User: My target is a methyltransferase domain-containing protein from Salibacterium: MEDNIFDEMAERFDTPEQIELSEIIGEEIKKKLPDAGSKDVLEYGASTGLVGLQLTGKVRSVQLVDSSEPMLHMAREKISRRSLSNVRVQHADFTKETPELEADVIVMSLVLHHIHDAADLLRQLFRVLRQGGRLLIVDFDKDETMDQHDHIHKTLSHDELTALLTEAGFSSTNIRTFHHGKGLFNEQDASLFLADSVKE
My starting nanobody is: QVQLQESGGGLVQPGGSLRLSCAASGSLLIDDVLGWYRQDPGKGRELVALILTPDLLLYAGSVKGRFTISRDNAKNTVYLEMSSLKPEDTAVYYCNALRQIEKYYYEDFWGQGTQVTVSS

Structure prediction before any mutation:
């Protein structure tokens, strides 16, 4: 990809607001990954890699998964330009078909509220996760005013998400709101949680 | 939902021309990012041309000056006009529409592809 095409696409897709939020999310995720140099991490819904690429210096490997090939095209260009050797990219939609993948940690940020069948997706993530592995979810705290937008399927309460995670086979779920932001969702103020669950 | 269908592919000799069309069954939005990609068997999809904004058209270096991307809003159609075709342009060509669903989330729509073969 030529430099001018890359620069224009990055300007359109990686806005200052998206970069800033990704750094807040990435720092919270890193707090859950002390001494993770032997861990293989998969990010589901990685987009251009704004969150997942922050982990490359902390973990053994990063697998970026997304259903949008144009977004992954940008992620591949970032990997190439930075000469990152421990990152791979996978085009997939686990709501349709889950390829043969496995990971020690799965990270999913700002994806779950778009998923029509959250229970099914969580079951697929459980299957991909190795024994003793962890699922880290970052998403918006429940807000019924957000649920009325055309692009939101549902925001989940901590109790609702815990129930879905338990049903999918996860245990030891801890959910904590860690960020309150102005204009975070379509100029509406919102809060973010991190959910941390284990596959026994 | 948007469904895309490409047409206009075929067999052409080196130096020839083709016009690919991508008809959308649902409405394309003005802010959709529209593109053509191409793929050889066993390889990833390569960006060919992109309408990033209504005023900004981008081309891969390998096709710059030979290919032109355009859209016709009245016909809800995206075009790729290809000239001075080379054997290296042989591929399956895919139309793509990338839509911002919210500030932090994009969705894309793909056609099924149309074969372009450039051989003597």
């Amino acid at each position: 990809m030529e430099d001018n095409i890359f620069d224009e696409m990055a300007e359109r897709f990686d806005t200052p607001e998206q970069i800033e939020l990704s750094e807040i999310i990435g720092e919270e995720i890193k707090k859950k990954l002390p001494d993770a140099g032997s861990k293989d991490v998969l990010e589901y819904g990685a987009s251009t890699g704004l969150v997942g690429l922050q982990l490359t210096g902390k973990v053994r490997s990063v697998q970026l998964v997304d259903s949008s090939e144009p977004m992954l095209h940008m992620a591949r260009e970032k990997i190439s330009r930075r000469s990152l050797s421990n990152v791979r990219v996978q085009h997939a939609d686990f709501t349709k078909e889950t390829p043969e993948l496995e990971a020690d940690v799965i990270v999913m940020s700002l994806v779950l509220h778009h998923i029509h069948d959250a229970a099914d997706l969580l079951r697929q993530l459980f299957r991909v996760l190795r024994q003793g592995g962890r699922l880290l979810i970052v998403d918006f705290d429940k807000d019924e005013t957000m649920d009325q937008h055309d692009h939101i399927h549902k925001t989940l309460s901590h109790d609702e998400l815990t129930a879905l995670l338990t049903e999918a086979g996860f245990s030891s779920t801890n959910i904590r709101t860690f960020h309150h932001g102005k204009g975070l969702f379509n100029e509406q103020d919102a809060s973010l949680f991190l959910a941390d669950s284990v596959k026994e | 939902q948007v469904q895309l269908q490409e047409s206009g592919g075929g067999l052409v000799q080196p130096g020839g021309s083709l016009r690919l069309s991508c008809a959308a069954s649902g409405s394309l939005l003005i802010d959709d990012v529209l593109g053509w990609y191409r793929q050889d068997p066993g390889k990833g999809r390569e960006l060919v041309a992109l309408i990033l904004t209504p005023d900004l058209l981008l081309y891969a270096g390998s096709v710059k000056g030979r290919f032109t991307i355009s859209r016709d809003n009245a016909k809800n159609t995206v075009y790729l006009e290809m000239s001075s075709l080379k054997p290296e342009d042989t591929a399956v060509y895919y139309c793509n529409a990338l839509r911002q669903i919210e500030k932090y989330y994009y969705e894309d729509f793909w056609g099924q592809g149309t074969q372009v073969t450039v051989s003597s």
How does it sit?

Advisor: Numbering each chain sequentially, the binder's CDR1 and CDR2 lie against the target's helix from I5 to F13. CDR3 reaches target Q18, L21, L110, H114 and H151, and also meets the stretch from S68 to M71. All structures and binding effects here are computed, and none is measured in a laboratory.

User: I only have budget for variants that improve binding. Does Y to K at position 104, with D to E at position 108, qualify?

Advisor: It doesn't; predicted binding goes down. Binder Y104 rests against target Q18, L21 and L110 and hydrogen-bonds to the L184 backbone. Lysine keeps only L110 of these, adding hydrogen bonds to S109. Binder E108 retains the aspartate's contacts, so putting a charge in place of a ring among leucines is the likelier cost.

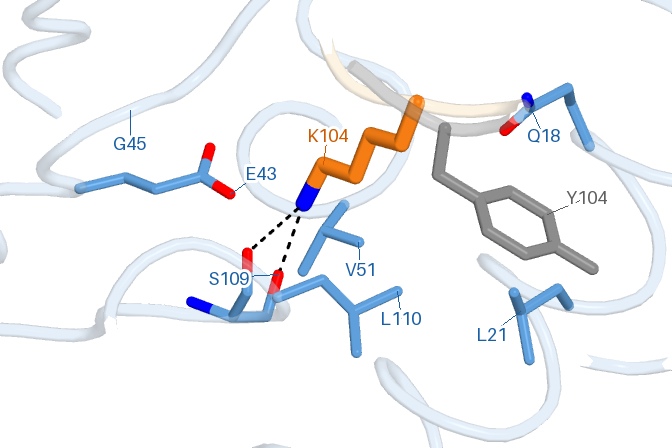
Y to K at position 104 near target Q18, L21, S109 and L110, with the old side chain gray, the new one orange and target residues blue. Here and below, any dashes link polar atoms that lie close in one sampled model; the text follows the consensus of the predictions, so the two can differ.

User: Tell me if L to F at position 58, with Y to G at position 105, compromises binding.

Advisor: Yes, predicted binding is badly compromised. Binder F58 keeps target I5 but trades E8 for E2, while glycine has no side chain to replace the tyrosine against target H114. The pose shifts, and CDR2 loses contacts with target M9 and R12. Either change could be responsible.

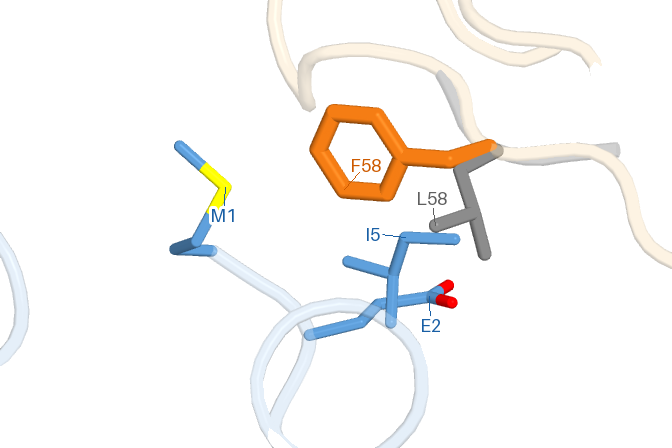
L to F at position 58 near target E2 and I5, with the old binder overlaid on the new pose.

User: Which direction does binding move with N to S at position 96, L to D at position 98 and Y to H at position 105?

Advisor: Sharply downward in the prediction, which finds no reliable pose. Binder N96 only grazes target P70 beforehand, Y105 leans on H114, and L98 nestles among F13, P70 and M71. That greasy patch probably suits aspartate poorly, though the new contacts are unknown.

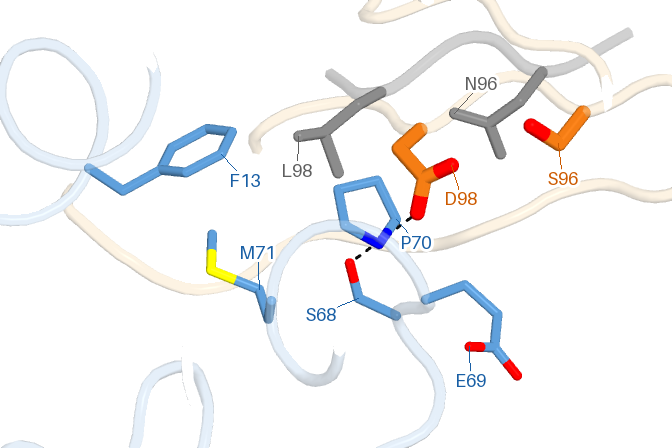
L to D at position 98 and N to S at position 96, with target F13, P70 and M71.

User: Would K to P at position 103, with Y to F at position 104, tighten or loosen the grip?

Advisor: Tighten it, the prediction says. Proline gives up a salt bridge to target E17 and two hydrogen bonds, and simply rests on Q18. Phenylalanine loses the bond to target L184 but adds S22 and L50 to its packing. Shedding the hydroxyl may let the ring settle into this largely nonpolar pocket, and proline may stiffen the loop. Both carry forward in the best design so far.

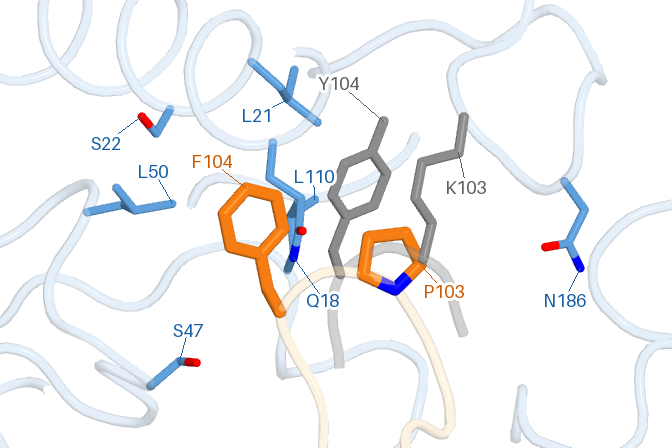
K to P at position 103 and Y to F at position 104, with target Q18, L21, S22, L50 and L110.

User: Does N to Y at position 96 qualify as an improvement?

Advisor: It doesn't; predicted binding falls steeply. The tyrosine presses on target P70, which asparagine only brushes, but binder L50 and L52 lose packing on target E8, M9 and R12. The bulky ring may lever CDR2 away from that helix.

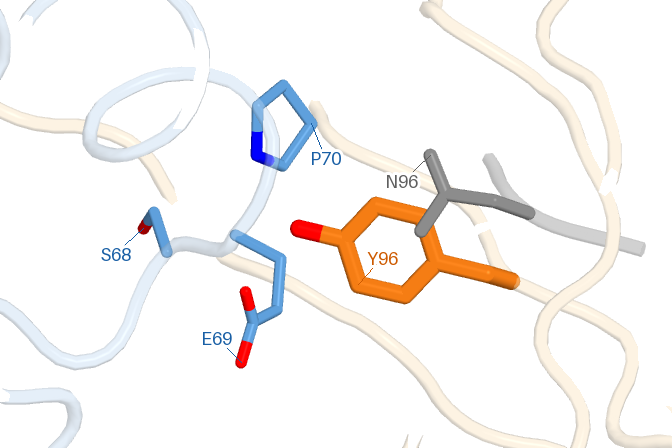
N to Y at position 96 beside target S68, E69 and P70.

User: Tell me if I to H at position 101 compromises binding.

Advisor: It doesn't; it strengthens predicted binding. Both side chains lie against target H151, and binder Q100 gains a hydrogen bond to target R12. A flat, polar ring may be a better partner for another histidine. This becomes the best design so far.

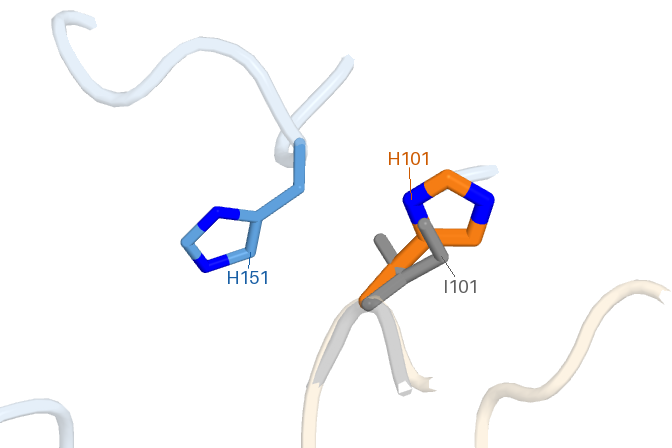
I to H at position 101 beside target H151.

User: Which way does binding move with D to N at position 31 and Y to I at position 106?

Advisor: Nowhere; predicted binding stays about flat. Position 31 bonds to target R12 through its backbone, which asparagine preserves, and isoleucine covers target F13 and M71 as tyrosine does. Neither change is kept.

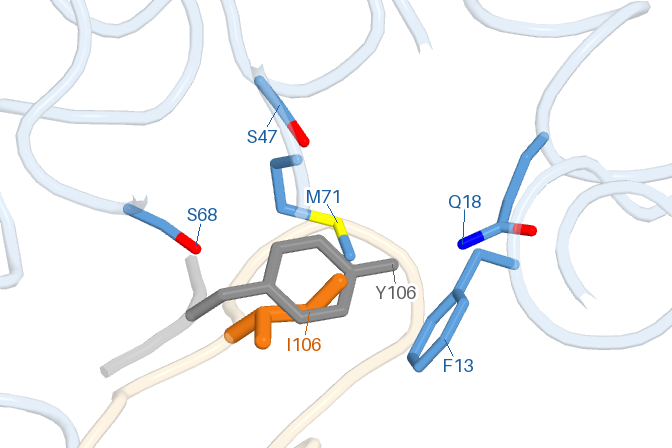
Y to I at position 106 near target F13 and M71.

User: Would D to A at position 31, L to M at position 98 and Y to I at position 105 tighten or loosen the grip?

Advisor: Loosen it greatly, by prediction. Binder A31 no longer holds target R12, and binder Q100 loses its bond there too. Methionine still touches target F13 and P70, and isoleucine still touches H114. Releasing R12 may matter, but this step cannot separate the changes.

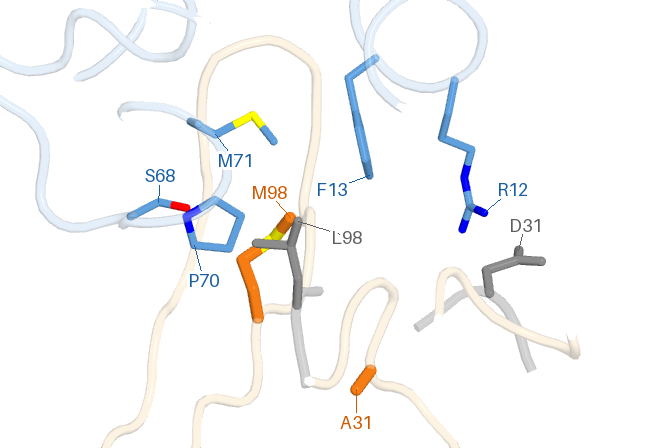
L to M at position 98 and D to A at position 31, with target R12, F13 and P70.

User: Is L to V at position 50, with L to V at position 98 and D to H at position 108, worth my budget?

Advisor: No; predicted binding drops a long way. The shorter binder V50 loses target M9, although V98 still reaches F13 and P70. Histidine moves toward target S67, abandoning the aspartate's contacts with E69 and P70. Weakening two separate patches could explain the drop.

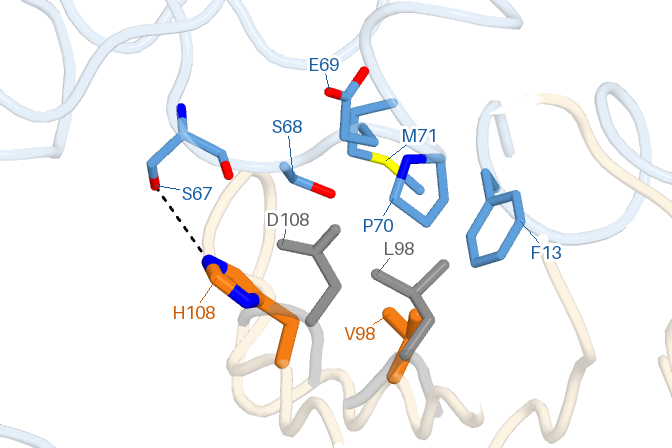
D to H at position 108 and L to V at position 98, with target F13, S67, S68 and P70.

User: Tell me if Q to W at position 100 compromises binding.

Advisor: Yes, modelled binding is compromised. Tryptophan exchanges the hydrogen bond to target R12 for packing on R12, F13 and M71. Meanwhile binder V33 loses target F13, and contacts with target E2 and E8 lapse. The added packing apparently fails to repay those losses.

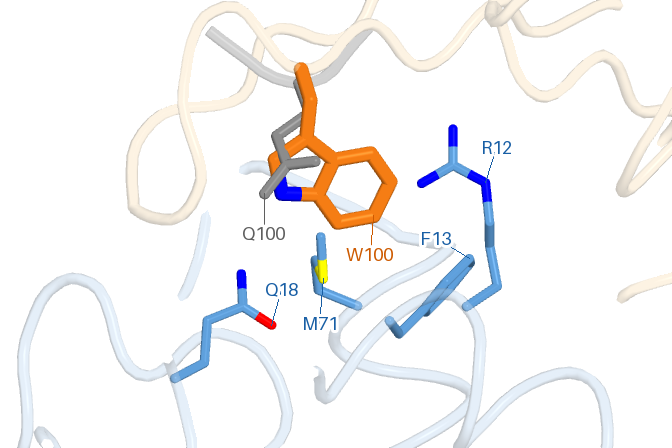
Q to W at position 100 near target R12, F13 and M71.

User: Which direction does binding move with Y to P at position 59 and D to Y at position 108?

Advisor: Far downward, as computed. Binder Y108 touches only target S67, losing the aspartate's hold on S68, E69 and P70. Position 59 hardly meets the target either way, but proline could distort the strand beside CDR2, so the blame stays unassigned.

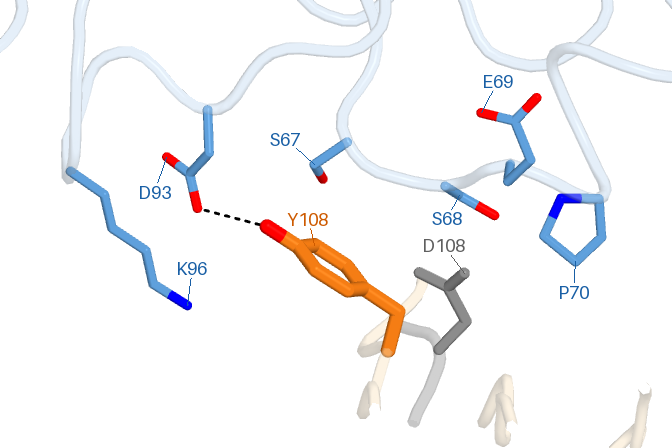
D to Y at position 108 near target S67, S68, E69 and P70.

User: Would V to S at position 33, L to K at position 56 and Y to I at position 106 tighten or loosen the grip?

Advisor: It is expected to tighten. Lysine keeps the leucine's packing on target E8 and adds a salt bridge. Serine largely releases target F13, while isoleucine maintains contact with F13 and M71. Binder framework residues Y37 and R45 also engage target P70, E69 and H73. The charge pairing is a plausible contributor, though not isolated. All three join the best design so far.

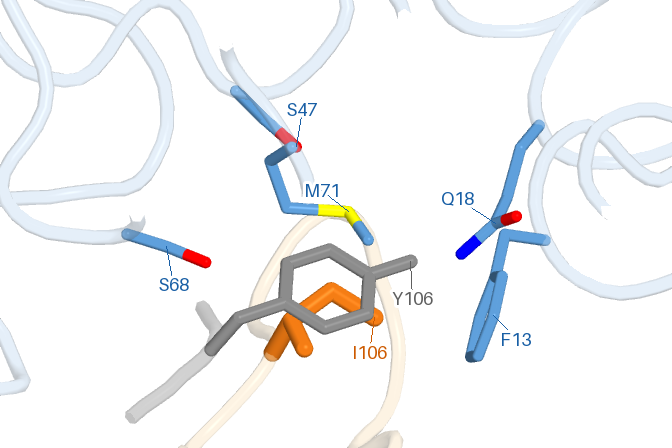
Y to I at position 106, with target F13 and M71.

User: Does Q to I at position 100, with F to S at position 104 and Y to I at position 105, make the cut?

Advisor: It doesn't; predicted binding is much weaker. Serine only hydrogen-bonds to target Q18, vacating the pocket where phenylalanine now touches L21, I25, V51 and L110. Binder I100 swaps the bond to target R12 for contact with F13, and I105 keeps target H114 but loses H151. The emptied pocket is the leading suspect.

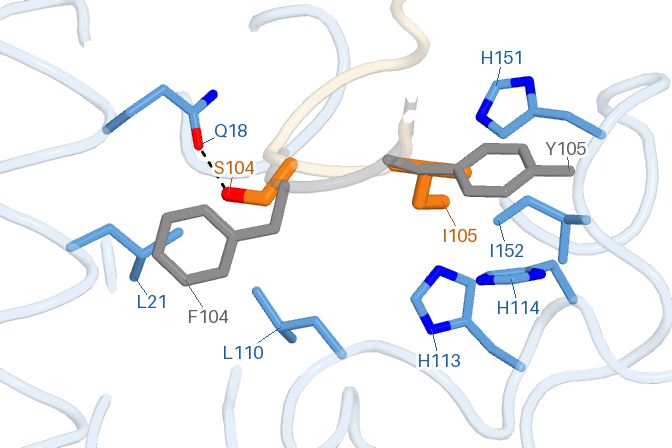
F to S at position 104 and Y to I at position 105, with target Q18, L21, L110, H114 and H151.

User: Tell me if D to S at position 31 compromises binding.

Advisor: No, predicted binding is essentially intact. The backbone bond to target R12 survives, suggesting that the acidic side chain is dispensable. With no gain, the aspartate stays.

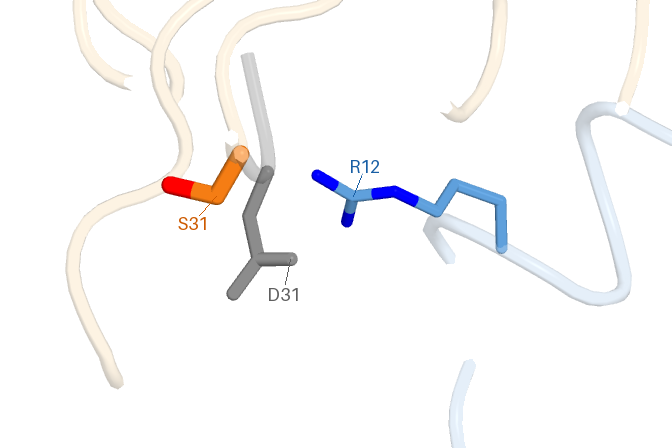
D to S at position 31 beside target R12.

User: Which way does binding move with L to V at position 52, N to D at position 96 and F to Y at position 104?

Advisor: Steeply downward in the prediction. Valine retains target R12 but loses E8, M9 and F13, and binder D96 only skims target P70, like the asparagine. Tyrosine touches target E17, Q18 and L21 without reaching I25, V51 or L110, perhaps because its hydroxyl resists burial. Any of the three may contribute.

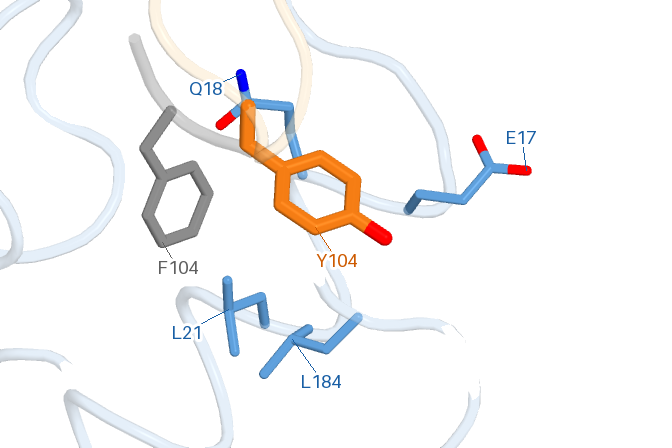
F to Y at position 104 near target E17, Q18 and L21, with the old binder overlaid on the new pose.

User: So which design is best overall?

Advisor: The one carrying S33, K56, H101, P103, F104 and I106, predicted to bind far better than the start, with a confidently modelled interface: QVQLQESGGGLVQPGGSLRLSCAASGSLLIDDSLGWYRQDPGKGRELVALILTPDKLLYAGSVKGRFTISRDNAKNTVYLEMSSLKPEDTAVYYCNALRQHEPFYIEDFWGQGTQVTVSS

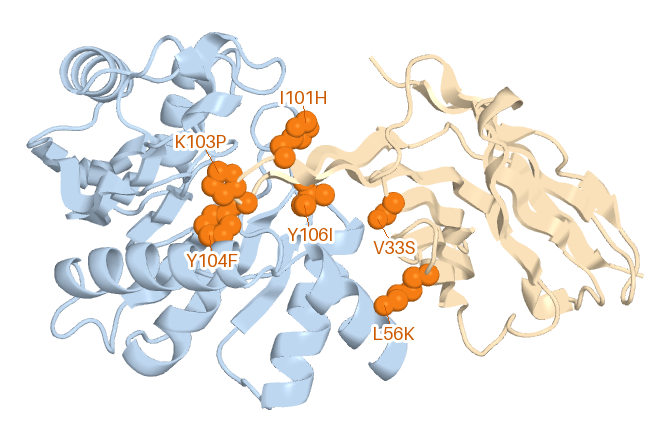
The final complex, with the target pale blue, the binder pale orange and side chains that differ from the start as orange spheres.

User: What does this target want from a binder?

Advisor: The predictions favor phenylalanine at binder position 104, preceded by proline, in the pocket lined by target L21, I25, V51 and L110. They favor histidine at 101 and tyrosine at 105 against the target's histidines. Along target I5 to F13, they favor leucines at 50, 52 and 58, lysine at 56 facing E8, and hydrogen bonds to R12 from Q100 and the backbone of 31. Binder L98 and I106 supply nonpolar cover for target F13, P70 and M71, with D108 bonding to S68.

The clearest things to avoid are bulky rings at 96 and 100, each unfavorable alone. Polar replacements at 104, shorter CDR2 side chains and substitutions at 98, 105 or 108 also fare poorly in the predictions, though only ever alongside other changes.